Side-chain swaps in a minibinder against a NUDIX protein

The target is a NUDIX domain-containing protein from Actinomycetes, possibly just one domain of it, and the binder is a 67-residue minibinder. Every structure and binding outcome here comes from computer prediction, not from measurement.

Target sequence: MATYDVALVLLVDRVGAVLMQHRDDSTPVSPNQWSLPGGHVEPGESPEQAAHRELLEETGLTAGELHLLWSGPRPYEADFPHTVTVHVFHGATTARQEDVVLGEGQAMVFVPREKVFDRELAASTALVLSMI

Starting design: MDEAEYERVARLVLRKAGRKARRRLEREGASPEEIERELREKLAQRRERVREEYEEGGDNAYILLEV

Computed backbone of the complex, before any changes:
Amino acid sequence: MATYDVALVLLVDRVGAVLMQHRDDSTPVSPNQWSLPGGHVEPGESPEQAAHRELLEETGLTAGELHLLWSGPRPYEADFPHTVTVHVFHGATTARQEDVVLGEGQAMVFVPREKVFDRELAASTALVLSMI
Amino acid sequence: MDEAEYERVARLVLRKAGRKARRRLEREGASPEEIERELREKLAQRRERVREEYEEGGDNAYILLEV
């Protein structure tokens, strides 16, 4: 059975806002929840390389250095009982909202740090945001 | 997962992969012919991966939509 690794990017702007994706309503996985930009680690790629690639593909942004913040199993959910290893990378950006090119989801938004928990968060995103 | 849901998942996976790959290739300056060739190859690989997860059973194909 194949194992899966996912890279997520916790990208924070100059005022502490977190770049977040509002997931599509039509997806069968975490519809309408808010998550971090990211995607599957592909063959031949490190999780850090996947983080950079997915950030560019989904948002049009590049990050400088990315640092591994957390790596572990995706939190269990009854409606997604599959095992995936999640790698979360933290980075800073000087980009602004107008620099974002929406490549995934229904929205990609810098959310003020104090408002991130006002949204329905995907489980791994909620876990990571609780750590910081 | 039944066949109808598999087909739905496959369409979502392929649309996502195709959109992202085309964007990257355009940014890299690939010609229209190169883009079509690379997309065909990429989508064939992703279609095979979705089929493999579907055949392994359970709800495995959903893994490809995790992010």

The starting design meets the target with three helices. In the first, Lys16, Arg19, Lys20 and Arg24 form salt bridges within an acidic patch made of the target's Glu54, Glu57, Glu58 and Glu104. In the second, Lys42 and Arg46 pair with the target's Glu42, while Glu53 hydrogen-bonds to the target's Tyr4. The third helix and the chain end lie against the target's Tyr4, Val6, Pro28, Val29, Phe80 and His82, with backbone hydrogen bonds to the target's Arg23 and His40.

Each variant makes one swap in the current lead, the best design so far, and is compared with it. The starting design is the first lead.

1. Problem: How does I63M, in the binder's third helix, fare? Solution: The variant scores below the current lead. Ile63 rests against the target's Tyr4 and His82, and its backbone hydrogen-bonds to the target's His40. With methionine, the binder cannot be placed reliably. A flexible, unbranched chain may fit these rings less well than compact isoleucine.

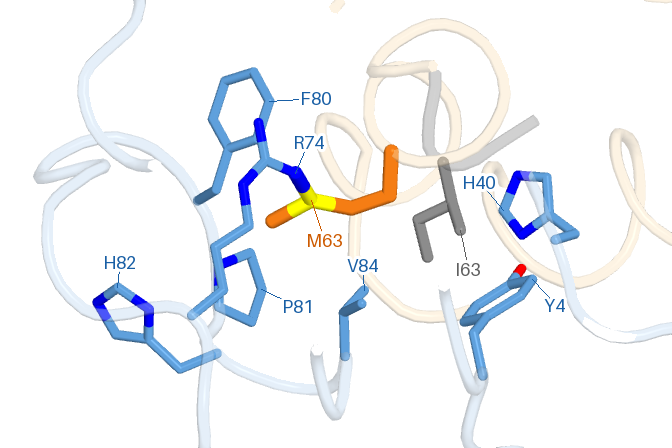
I63M near the target's Tyr4, His40, Phe80 and His82, with the old side chain gray, the new one orange and target residues blue. Throughout, dashed lines are the polar contacts of just the one model drawn; the text counts only contacts that most of the models share.

2. Problem: What does R19L do in the first helix? Solution: It scores below the current lead. The binder's Arg19 hydrogen-bonds to the backbone of the target's Gly103 and forms a salt bridge with the target's Glu104. Leucine's side chain can do neither, which probably explains why the modelled complex becomes uncertain.

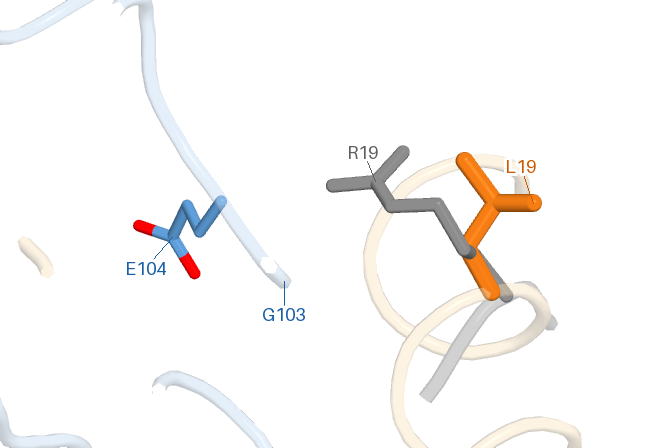
R19L beside the target's Gly103 and Glu104.

3. Problem: What follows from R23Q, one turn along that helix? Solution: This variant scores above the current lead and replaces it. The binder's Arg23 only grazes the target, whereas Gln23 hydrogen-bonds to the backbone of the target's Leu56, Glu57 and Val101 and lies against Val101. A shorter, neutral amide seems well suited to these backbone groups. Nearby, the salt bridge to the target's Glu104 passes from the binder's Arg19 to Lys20.

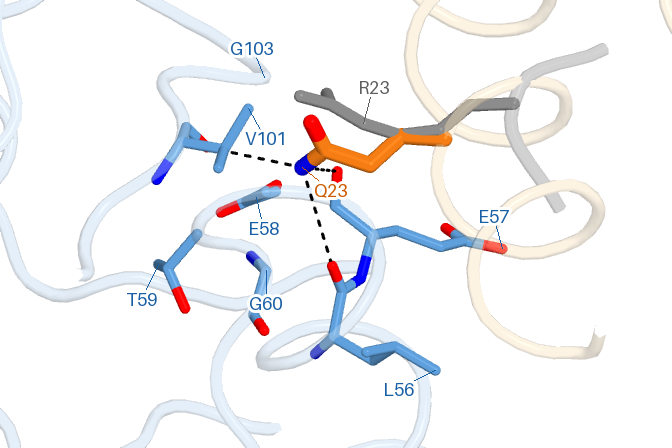
R23Q with the target's Leu56, Glu57, Val101 and Gly103.

4. Problem: How does I63M fare with Gln23 in place? Solution: It scores far below the current lead. Isoleucine's contacts with the target's Tyr4, His40 and His82 again give way to an uncertain placement. The same direction in two backgrounds suggests that methionine itself is a poor fit.

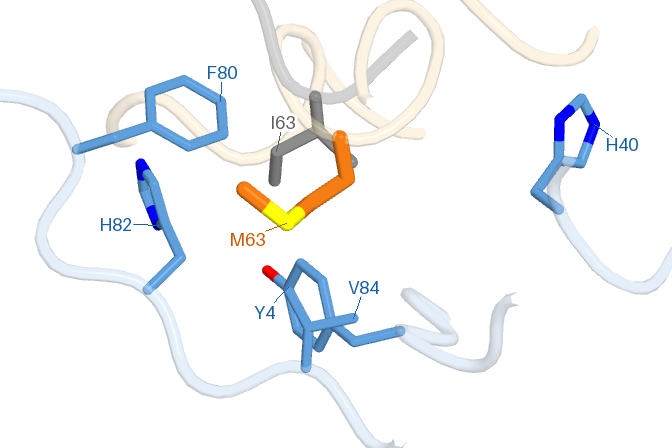
I63M among the target's Tyr4, His40, Phe80, His82 and Val84.

5. Problem: What is the effect of L64Q in the third helix? Solution: The variant scores far below the current lead. The binder's Leu64 only brushes the target's His40 in this lead, so its contacts do not explain why no dependable complex emerges with glutamine. Leucine may help hold the binder's own structure together.

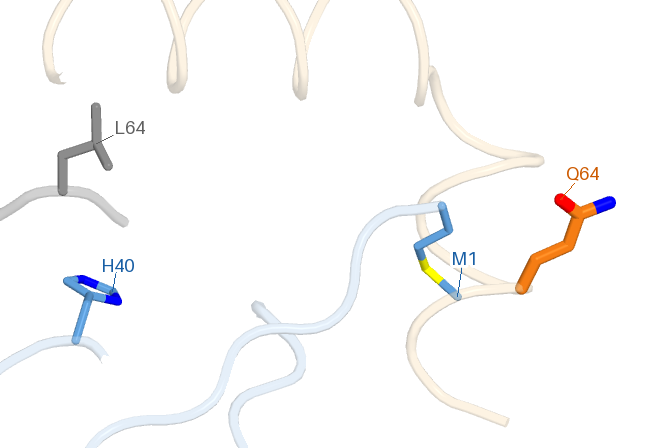
L64Q, laid onto the earlier design's pose, near the target's Met1 and His40.

6. Problem: Where does Q23E leave the design? Solution: Far below the current lead is where it scores. The binder's Gln23 hydrogen-bonds to the backbone of the target's Leu56, Glu57 and Val101, but glutamate yields no trustworthy placement. Although similar in shape, it cannot donate hydrogen bonds to backbone carbonyls, and its charge is probably unwelcome beside the acidic patch.

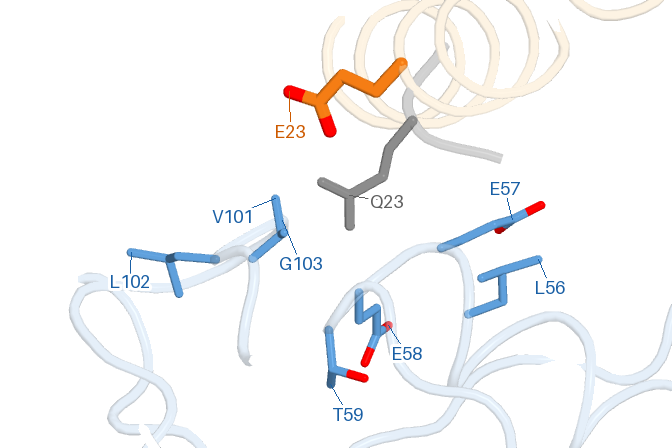
Q23E with the target's Leu56, Glu57, Glu58 and Val101.

7. Problem: What happens with R8N, early in the first helix? Solution: It scores below the current lead. The binder's Arg8 hydrogen-bonds to the backbone of the target's Ser26, while Asn8 makes no lasting contact, probably because it is too short. The binder's Arg19 also loses a hydrogen bond to the target's Leu102 backbone.

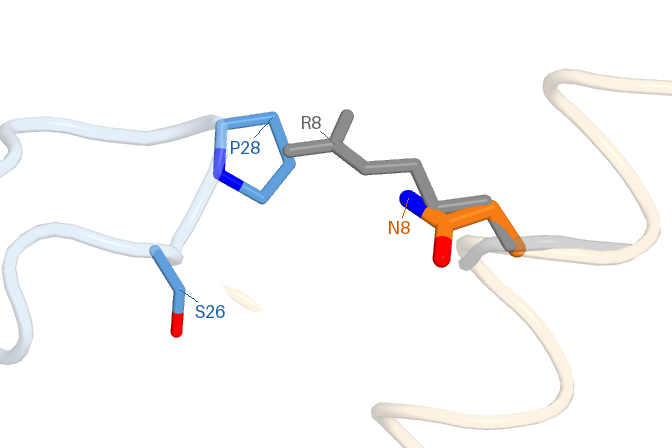
R8N near the target's Ser26 and Pro28.

8. Problem: How does R27E, late in the first helix, compare? Solution: This swap scores far below the current lead. The binder's Arg27 lies against the target's Leu56 and Gly60 and hydrogen-bonds to the Gly60 backbone. With glutamate, the binder's position is unresolved. Losing a long hydrogen-bond donor and adding negative charge near an acidic surface may both contribute.

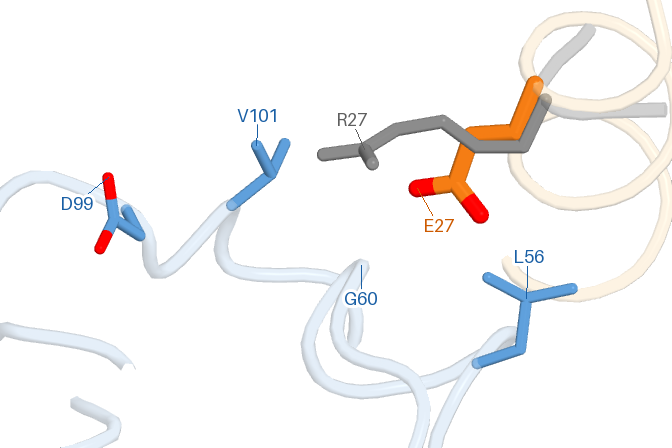
R27E, laid onto the earlier design's pose, with the target's Leu56, Gly60, Asp99 and Val101.

9. Problem: What does Q45W do in the second helix? Solution: The variant scores far above the current lead and is carried forward. The binder's Gln45 has no consistent partner, but Trp45 settles against the target's Glu42 and Pro43. Aromatic rings stack well on proline, so the indole probably covers previously unused surface. The binder's Glu53 also gains a hydrogen bond to the target's His82, while the binder's Arg19 and Gln23 each lose one to the target's backbone.

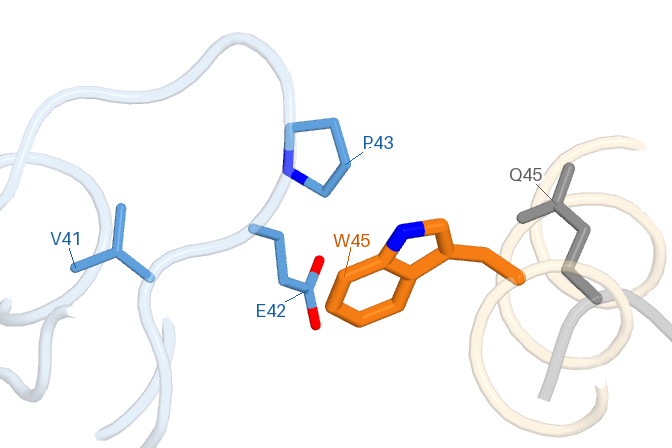
Q45W beside the target's Val41, Glu42 and Pro43.

10. Problem: What comes of R24K in the first helix? Solution: It scores far below the current lead. The binder's Arg24 lies along the target's Arg53, Leu56 and Glu57, forming a salt bridge with Glu57. Lysine still touches the last two but loses the bridge and the Arg53 contact. Farther away, the binder's Tyr62 and Glu66 leave the target's Phe80. Charge alone seems insufficient without arginine's reach and broad guanidinium group.

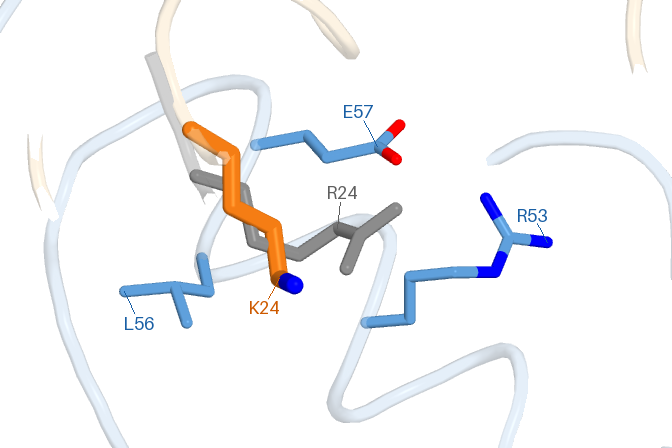
R24K with the target's Arg53, Leu56 and Glu57.

11. Problem: And the opposite exchange, K20R, one turn earlier? Solution: The variant scores far below the current lead. The binder's Lys20 forms salt bridges with the target's Glu54, Glu58 and Glu104, whereas arginine gives no reliable complex. Lysine's small charged tip may fit between these carboxylates where a guanidinium cannot.

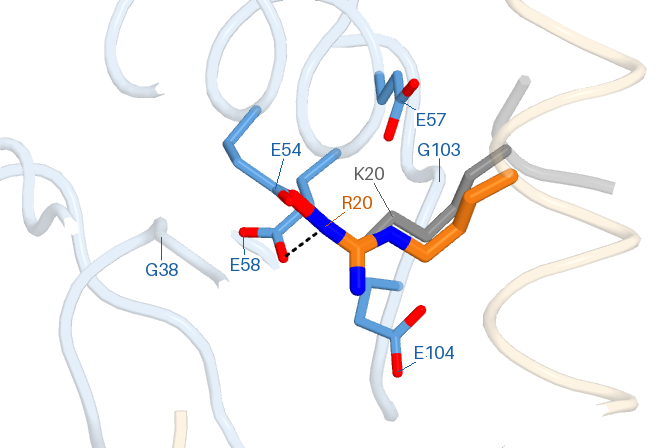
K20R among the target's Glu54, Glu57, Glu58 and Glu104.

12. Problem: How does E28R, at the end of the first helix, perform? Solution: It scores below the current lead. The binder's Glu28 rests on the target's Leu56, which Arg28 hardly reaches. That small loss may not be the whole cause, since the swap also adds positive charge beside the binder's own Arg24 and Arg27.

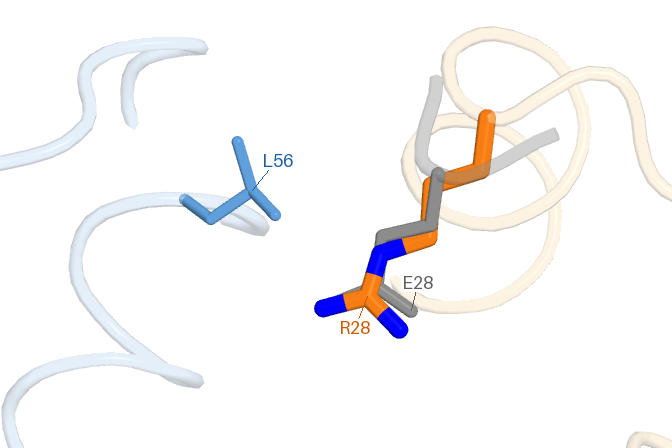
E28R next to the target's Leu56.

13. Problem: What does D59N change in the loop before the third helix? Solution: This variant scores above the current lead and takes its place. The binder's Asp59 merely skims the target's Phe80, while Asn59 touches and hydrogen-bonds to the target's Asp79. The amide probably turns a repulsive pairing of two acids into a favorable one. The binder's Glu66 also gains packing against the target's Arg74.

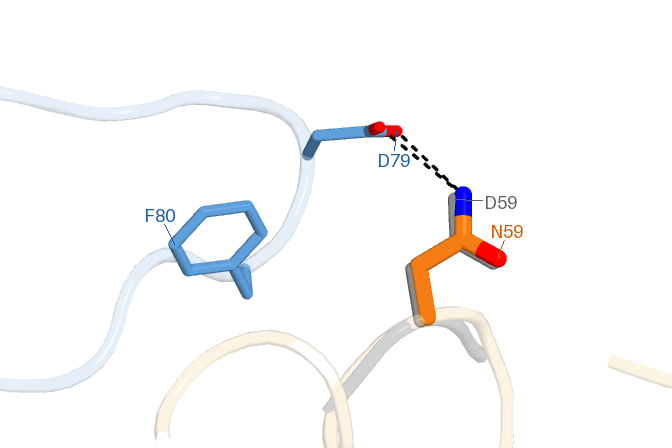
D59N with the target's Asp79 and Phe80.

14. Problem: What is the result of N60I, at the start of the third helix? Solution: It scores far below the current lead. The binder's Asn60 sits against the target's His82, and with isoleucine no clear binding arrangement is predicted. Asparagine often stabilizes helix starts and adopts backbone angles that are difficult for branched residues, so local shape may be the issue.

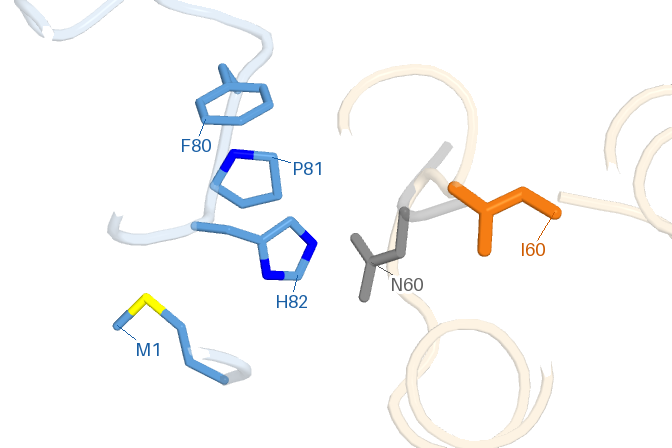
N60I near the target's Phe80, Pro81 and His82.

15. Problem: How does Y62V fare in the same helix? Solution: The swap scores far below the current lead. The binder's Tyr62 spans the target's Pro28, Val29 and Phe80, but with valine the placement is doubtful. Valine is likely too small to cover this nonpolar surface.

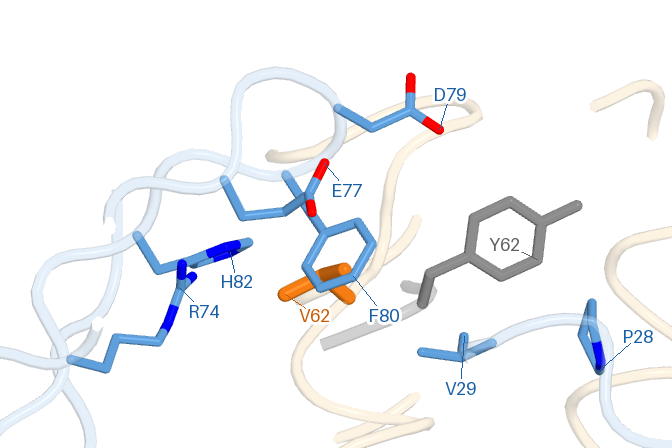
Y62V, laid onto the earlier design's pose, with the target's Pro28, Val29 and Phe80.

16. Problem: What does N60T do? Solution: The variant scores far below the current lead. The binder's Asn60 contact with the target's His82 again gives way to an uncertain complex. Threonine is polar and can cap helices, so those properties seem insufficient. Like isoleucine, it branches next to the backbone, which may be the shared difficulty.

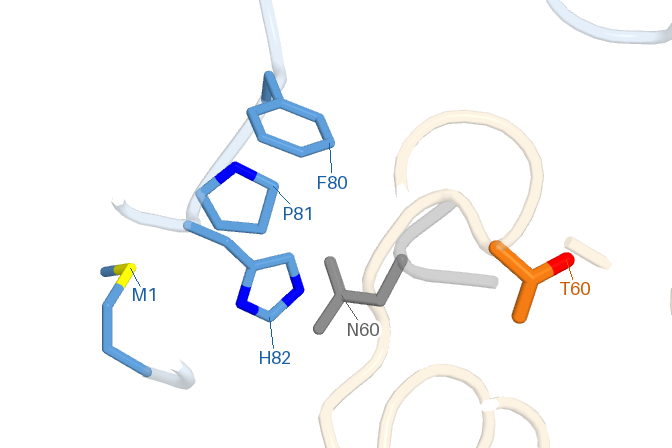
N60T near the target's Met1, Phe80, Pro81 and His82.

17. Problem: How does I63A compare? Solution: It scores far below the current lead. The binder's Ala63 keeps the contacts with the target's Tyr4 and His82 and the backbone bond to His40, but loses the target's Phe80, which Ile63 reaches in this lead. First-helix contacts also rearrange, with the binder's Lys20 losing its bridge to the target's Glu104. Together with methionine, this suggests that the site needs both isoleucine's bulk and its shape.

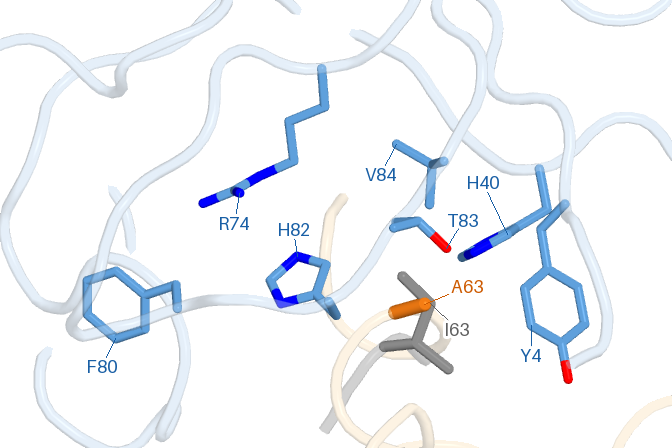
I63A among the target's Tyr4, His40, Phe80 and His82.

18. Problem: What follows from L65E in the third helix? Solution: This variant scores far below the current lead. The binder's Leu65 lies on the target's Pro28 and Val29, with a backbone hydrogen bond to the target's Arg23. Glutamate leaves the binder without a convincing position, probably because burying a charge against nonpolar residues is costly.

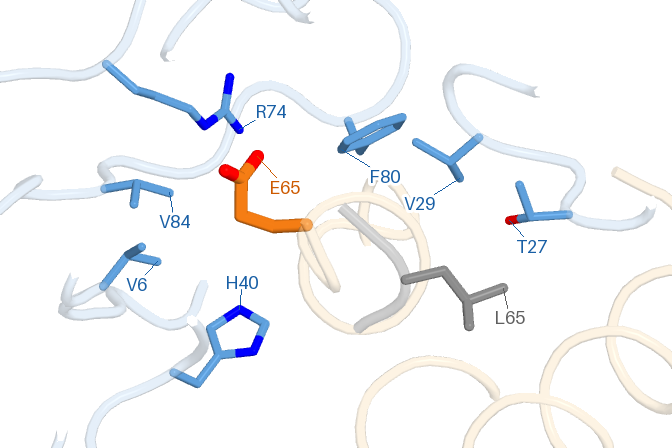
L65E, laid onto the earlier design's pose, with the target's Val6, Thr27, Val29 and His40.

The best design overall is the variant from trial 13, carrying R23Q+Q45W+D59N. It scores far above the starting design, and its interface is predicted with confidence.

Final design: MDEAEYERVARLVLRKAGRKARQRLEREGASPEEIERELREKLAWRRERVREEYEEGGNNAYILLEV

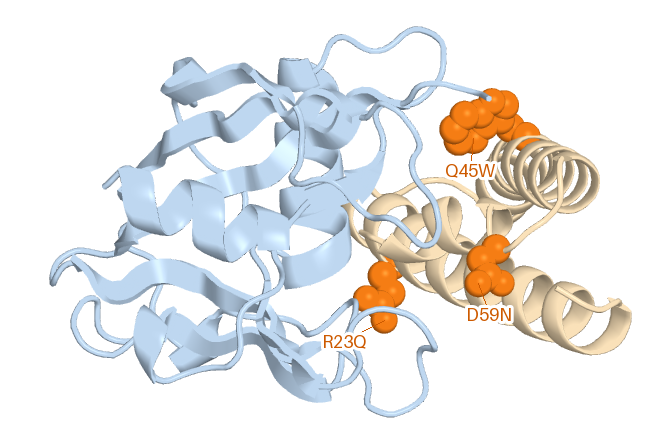
The whole final complex, with the target pale blue, the binder pale orange and side chains that differ from the start as orange spheres.

What does this target want from a binder? Along its acidic patch, the predictions favor specific positive residues: the binder's Lys20 among the target's glutamates and Arg24 against the target's Glu57. They also favor long hydrogen-bond donors at binder positions 8, 19 and 27. Neutral glutamine is preferred at binder position 23, although it is not among the final model's steady contacts.

On the target's nonpolar and aromatic surfaces, the predictions favor close-fitting side chains: the binder's Tyr62 and Leu65 over Pro28 and Val29, its Ile63 against Tyr4, Phe80 and His82, and its Trp45 on Pro43. Leucine is preferred at binder position 64, and asparagine both at 59, facing the target's Asp79, and at 60, beside the target's His82.

The predictions argue against acids at binder positions 23, 27, 59 and 65, arginine at 28, branched residues at 60, and smaller side chains at 62 and 63. They also argue against treating similar residues as interchangeable, whether lysine and arginine at 20 and 24 or isoleucine and methionine at 63.